Side-chain recognition between a minibinder and a DNA transformation protein

The binder covers a surface of its target, a DNA transformation protein, made of strands and their flanking loops. Phenylalanine, methionine, leucine and proline make much of it nonpolar, with charged residues alongside.

Target sequence: MSVSNDFLEYILDQFSAWDDVSTQRMFGGAGLYRHGKMFGLVFDDVAYLKVDETNRGKYEESGSSPFKPFPERPTSVSYFEIPADILEDPEELIEWSAESLSIQQKRK

Starting sequence of the 83-residue helical minibinder: DSELEKRRKLSRRERRLLRISRRYARALAEAETQEEAKNAVYAQDRAIEFVKDGDPGLARHFYGYAWEAFFEVLDNGVDIIDD

Co-folded model of the target and the binder:
Amino acid sequence: MSVSNDFLEYILDQFSAWDDVSTQRMFGGAGLYRHGKMFGLVFDDVAYLKVDETNRGKYEESGSSPFKPFPERPTSVSYFEIPADILEDPEELIEWSAESLSIQQKRK
Amino acid sequence: DSELEKRRKLSRRERRLLRISRRYARALAEAETQEEAKNAVYAQDRAIEFVKDGDPGLARHFYGYAWEAFFEVLDNGVDIIDD
């Protein structure tokens, strides 16, 4: 239903070597921010990163699912579940997250 | 379960809360400044807190509207930061 304090603390710890990461709780989860841009989100104790055509392939190869605002409906939302082996490895997590931040830093 | 929510008849209070949720989600989607977006996020979170312990299925549906509206704001280039 909502993100647990323990899970959010775990996520922030995994990012501890990457400066200026912050969270904002909202809508049963949290947005993950760096340098004023949301690069990922957490909902229902699952973490997701922003994806576009430049990085989608590896998420799909890992079997990651997109975040679904409505679980019973298909979605075009472009945030994908972080594979567990990536989430557990801070260097890889930061690398994948930096890609996601770069996507959000480009002009909309 | 989301399927049961679609099939069951909502109470008057539940329908009112759903209309309020949709109104706040629309306000968020229409936000043009960071301040407007922050206010809309705050208002919608407060509305969801009101229902979540009493009706988790309705709260989940409420989150859906909120996240969809929020993504529209981000796509329009309005960032929401809490610092």

All structures and binding outcomes here are computed, and none has been measured. Each trial modifies the best design so far and is compared with it. Residues belong to the binder unless marked as the target's.

Trial 1. With tyrosine 63 to methionine and tyrosine 65 to leucine, both in helix 4, predicted affinity is much higher. Met63 keeps the contacts with target Phe27, Gly28 and Phe43 and adds target Met1, while Leu65 still lies against target Phe70. Slimmer nonpolar side chains may fit these rings better, although Glu68 loses a salt bridge. Neither substitution is isolated, and both are carried forward.

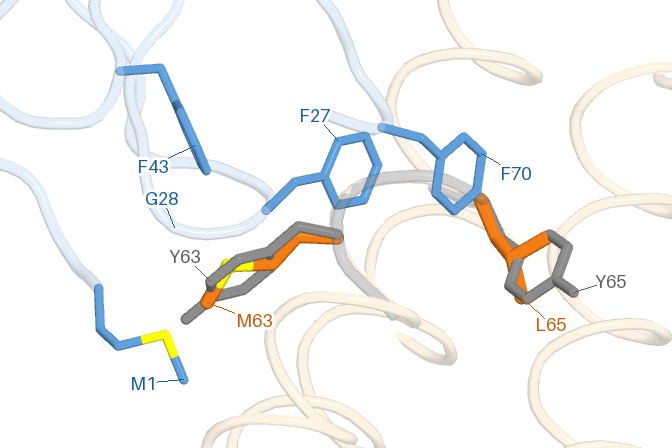
Tyrosine 63 to methionine and tyrosine 65 to leucine, with old side chains gray, new ones orange, and target residues including Phe27, Phe43 and Phe70 blue. The close-ups each come from a single predicted structure, whose polar contacts are dashed; only those that persist from model to model count as bonds in the text.

Trial 2. Arginine 60 to proline, methionine 63 to arginine and isoleucine 81 to valine together rank far lower. Pro60 loses the arginine's packing and its hydrogen bonds to the backbone of target Lys68 and Pro69. Arg63 retains only target Phe27, and Val81, in the tail, leaves target Gly36. Proline may also distort helix 4.

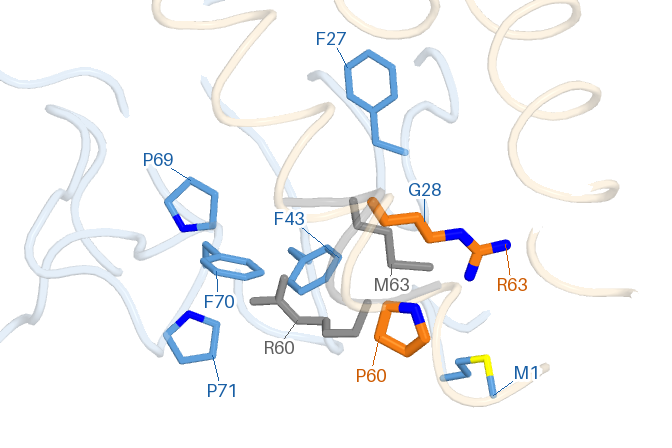
Methionine 63 to arginine and arginine 60 to proline, with target Phe27, Phe43 and Pro69.

Trial 3. Isoleucine 48 to phenylalanine, glutamate 68 to aspartate and aspartate 82 to arginine are predicted to weaken binding greatly. In helix 3, Phe48 reaches target Gly28 as well as Phe27, but Leu28 loses that ring, possibly through crowding. Asp68 trades packing on target Pro69 and Phe70 for a salt bridge with target Arg73, and Arg82 loses a backbone hydrogen bond to target Gln24.

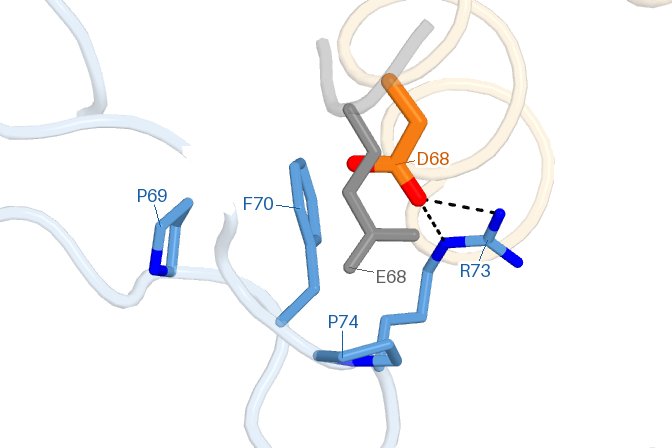
Glutamate 68 to aspartate, with target Pro69, Phe70 and Arg73.

Trial 4. Alanine 66 to tyrosine, aspartate 75 to tryptophan and aspartate 79 to threonine are expected to hurt badly. Beforehand, Ala66 touches target Phe27, and the aspartates pair with target Arg107 and Lys37, respectively. The variant cannot be placed reliably, so excess bulk and lost charge pairing are only plausible causes.

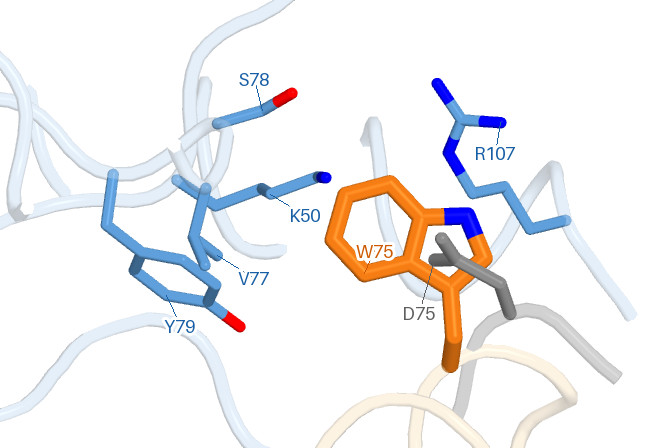
Aspartate 75 to tryptophan, with target Lys50, Tyr79 and Arg107.

Trial 5. After aspartate 45 to threonine and phenylalanine 70 to tryptophan, predicted affinity is far lower. Asp45, in helix 3, rests against target Met26 and Phe27 and hydrogen-bonds to the latter's backbone, whereas Thr45 only grazes them. Trp70 keeps the phenylalanine's partners, target Met26, Phe27 and Met38. The missing hydrogen bond is a likely cause, though the larger ring may contribute.

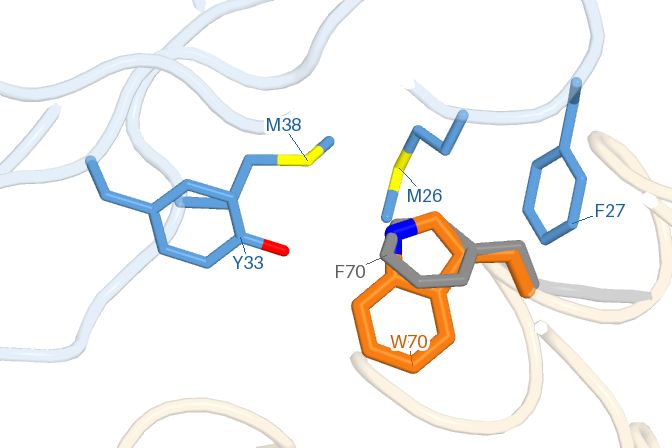
Phenylalanine 70 to tryptophan, with target Met26, Phe27 and Met38.

Trial 6. Isoleucine 80 to tryptophan leaves predicted affinity about the same. This tail residue keeps its backbone hydrogen bond to target Tyr33 and gains packing against target Gln24 and Met26. The extra contact brings no evident benefit, and Ile80 stays.

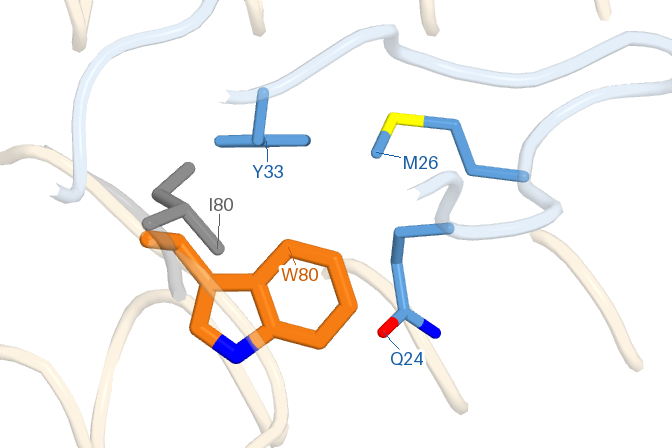
Isoleucine 80 to tryptophan, with target Gln24, Met26 and Tyr33.

Trial 7. Alanine 66 to glycine is predicted to strengthen binding. Without its methyl group, this helix 4 residue hardly meets target Phe27, but neighbouring Trp67 gains contact with target Gly29. Glycine usually costs helix stability, so the gain may reflect extra room for the target loop to settle against the helix. Gly66 is carried forward.

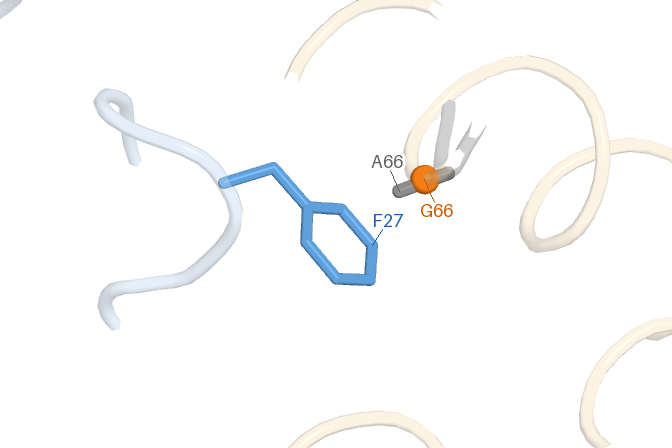
Alanine 66 to glycine, with target Phe27.

Trial 8. A variant combining glycine 57 to glutamate, phenylalanine 70 to alanine and aspartate 82 to leucine ranks higher. Position 57 has no lasting target contact in either form. Ala70 gives up most of the ring's packing, while Trp67 gains target Ala30 and Met38, perhaps using the vacated space. Leu82 adds nonpolar contact with target Met26 and a backbone hydrogen bond to target Gln24. All three are kept, their separate contributions unknown.

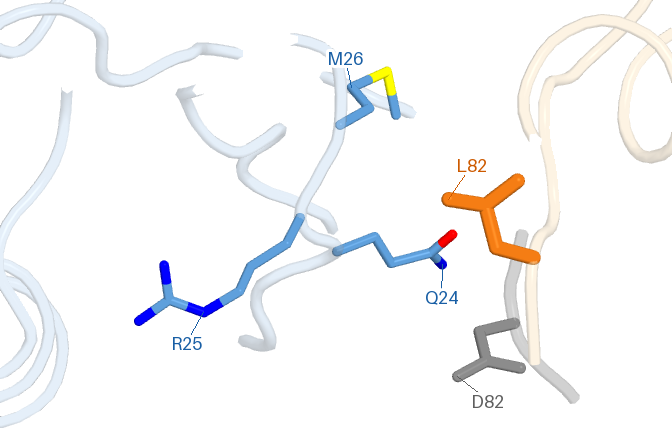
Aspartate 82 to leucine, with target Gln24, Arg25 and Met26.

Trial 9. Leucine 28 to phenylalanine, in helix 2, is expected to reduce affinity sharply. Either side chain touches target Phe27, but with the larger one Asp45 no longer packs against that residue. The added ring probably overfills the pocket that receives target Phe27.

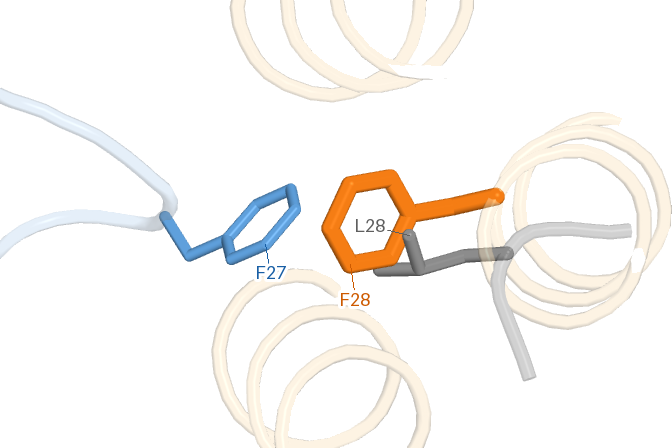
Leucine 28 to phenylalanine, with target Phe27.

Trial 10. Predicted affinity is much lower with leucine 65 to tyrosine, tryptophan 67 to histidine and aspartate 83 to histidine. No dependable bound arrangement emerges. Trp67 had spanned the nonpolar surface, including target Met26, Leu41 and Phe67, and hydrogen-bonded to the backbone of target Phe27. A smaller, more polar histidine is unlikely to replace it, although the changes beside target Phe70 and Gln24 may also matter.

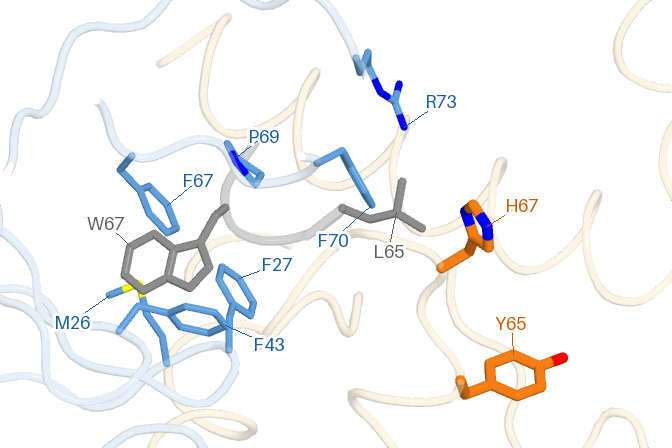
Tryptophan 67 to histidine and leucine 65 to tyrosine, overlaid on the earlier design's pose, with target Phe27, Phe67 and Phe70.

Trial 11. Arginine 60 to lysine ranks about level and is not kept. Lysine preserves the salt bridge that Arg60 now makes with target Asp44 but loses contact with target Phe43, suggesting that this packing is dispensable.

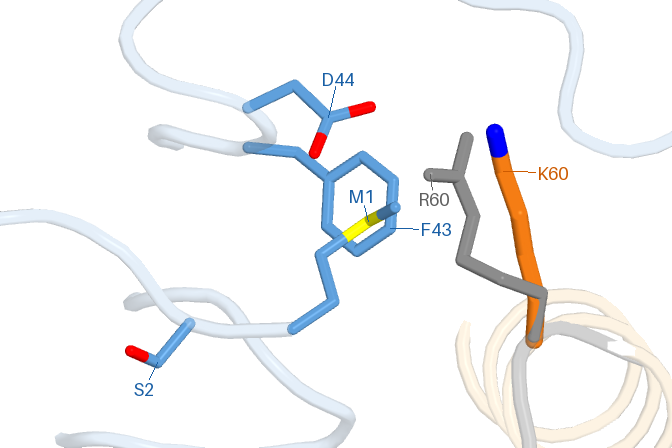
Arginine 60 to lysine, with target Phe43 and Asp44.

Trial 12. Aspartate 1 to methionine, glycine 64 to tyrosine and leucine 74 to glutamine make little difference to predicted affinity. Position 1 remains off the interface. Tyr64 lies against target Phe43, Pro69 and Phe70, where glycine only brushed the last two, and Gln74 keeps contact with target Met38. The added packing yields no net gain, and none is retained.

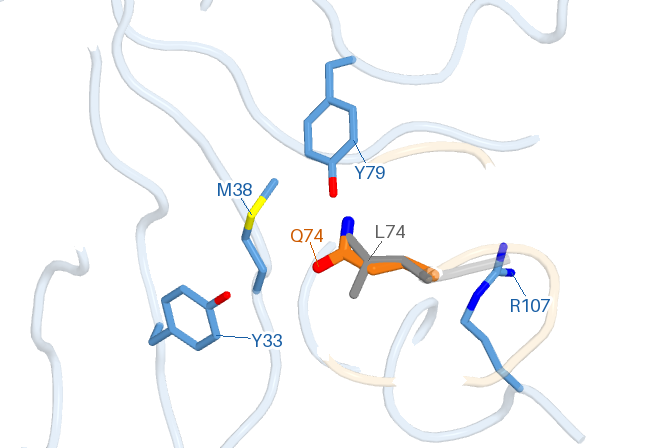
Leucine 74 to glutamine, with target Tyr33, Met38 and Tyr79.

Trial 13. On its own, glutamate 68 to aspartate is expected neither to help nor to hurt. The shorter side chain still meets target Pro69 and Phe70 but loses target Arg73, so that salt bridge appears to matter little. This hints that the other substitutions drove the loss in trial 3, although the surrounding design has since changed. Glu68 stays.

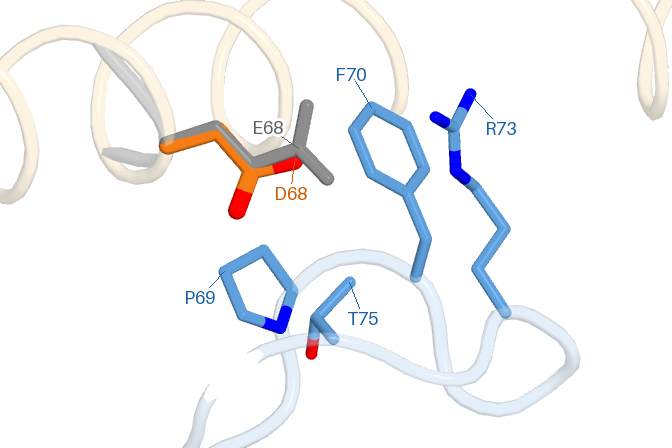
Glutamate 68 to aspartate, with target Pro69, Phe70, Arg73 and Thr75.

Trial 14. Methionine 63 to glutamate, glycine 64 to leucine and leucine 74 to glutamine leave the ranking essentially unchanged. Glu63 keeps methionine's partners, presumably through its methylene groups, and Leu64 reaches target Phe43, Pro69 and Phe70. Gln74 exchanges target Met38 for a hydrogen bond to target Tyr79. Gains and losses may cancel, and none is adopted.

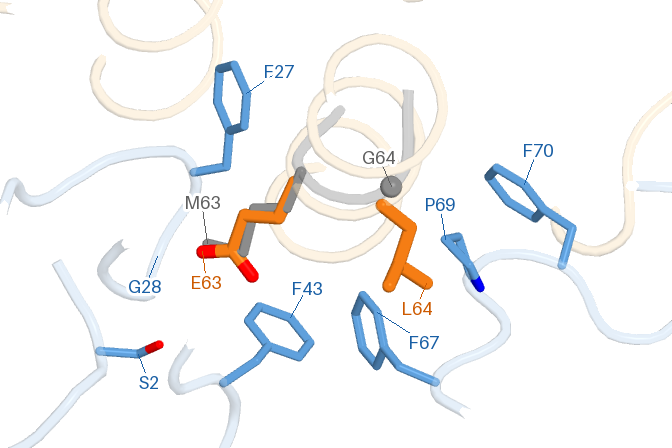
Methionine 63 to glutamate and glycine 64 to leucine, with target Phe27, Phe43 and Phe70.

Trial 15. Aspartate 45 to valine, glycine 66 to leucine and isoleucine 80 to phenylalanine are predicted to weaken binding severely. The complex is too uncertain to show new contacts. Valine cannot supply the aspartate's hydrogen bond, and Leu66 may crowd target Phe27. Phe80 is less suspect, since tryptophan was tolerated there.

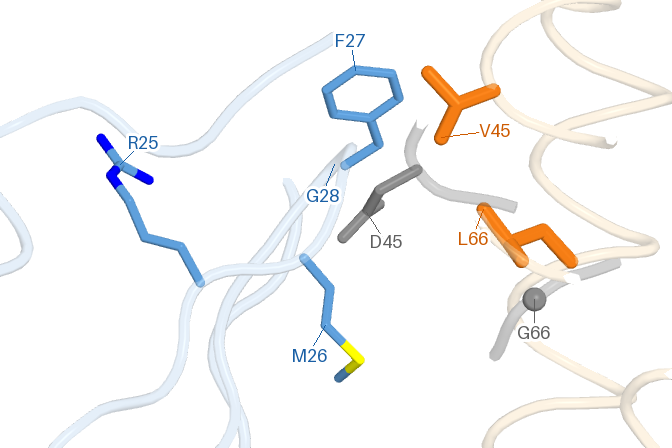
Aspartate 45 to valine and glycine 66 to leucine, with target Met26 and Phe27.

Trial 16. Pairing arginine 60 to lysine with leucine 65 to phenylalanine ranks far lower. Phe65 still touches target Phe70, but the binder shifts: Lys60 lacks the salt bridge to target Asp44, and Leu28 and Val41 leave target Phe27. Because lysine alone was neutral, Phe65 is the likely cause, perhaps by levering the helix out of position.

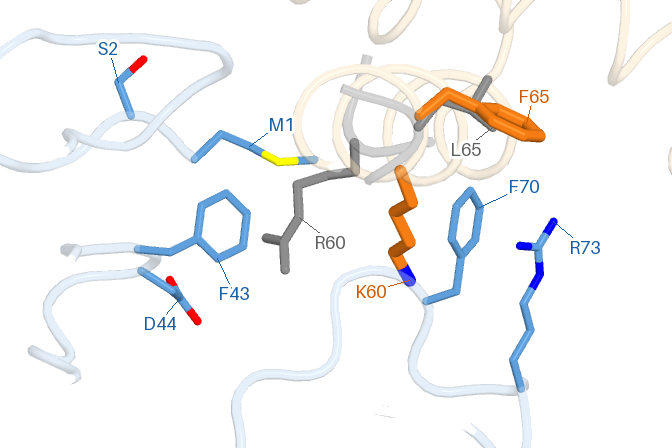
Arginine 60 to lysine and leucine 65 to phenylalanine, with target Asp44 and Phe70.

The best design overall comes from trial 8 and ranks far higher than the start, with a confidently predicted interface. It carries Glu57, Met63, Leu65, Gly66, Ala70 and Leu82.

Final sequence: DSELEKRRKLSRRERRLLRISRRYARALAEAETQEEAKNAVYAQDRAIEFVKDGDPELARHFMGLGWEAAFEVLDNGVDIILD

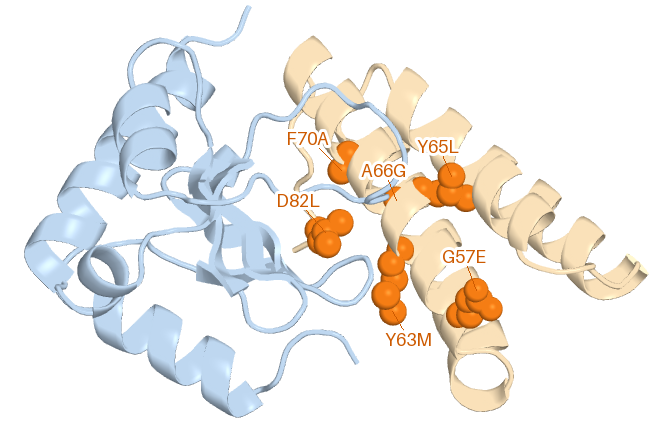
The final complex, with the target pale blue, the binder pale orange and side chains that differ from the start as orange spheres.

The predictions favor a binder that encloses target Phe27 without crowding it. Leu28, Val41, Gln44 and Ile48 line its pocket, Asp45 and Trp67 hydrogen-bond to its backbone, and Trp67 and Phe71 cover the adjoining nonpolar surface. Glycine is favored at 66. The best combination also has a flexible methionine at 63, leucine at 65, a small side chain at 70 and a nonpolar one at 82, in a tail that makes backbone hydrogen bonds to the target.

Positions 64, 68, 74 and 80 tolerate some variation without predicted gain, and 60 accepts either positive side chain when changed alone. The predictions argue against phenylalanine at 28 and aromatic rings at 65. On the less direct evidence of combined substitutions, they also disfavor bulk at 48 or 66, proline at 60, and replacing Asp45 or Trp67.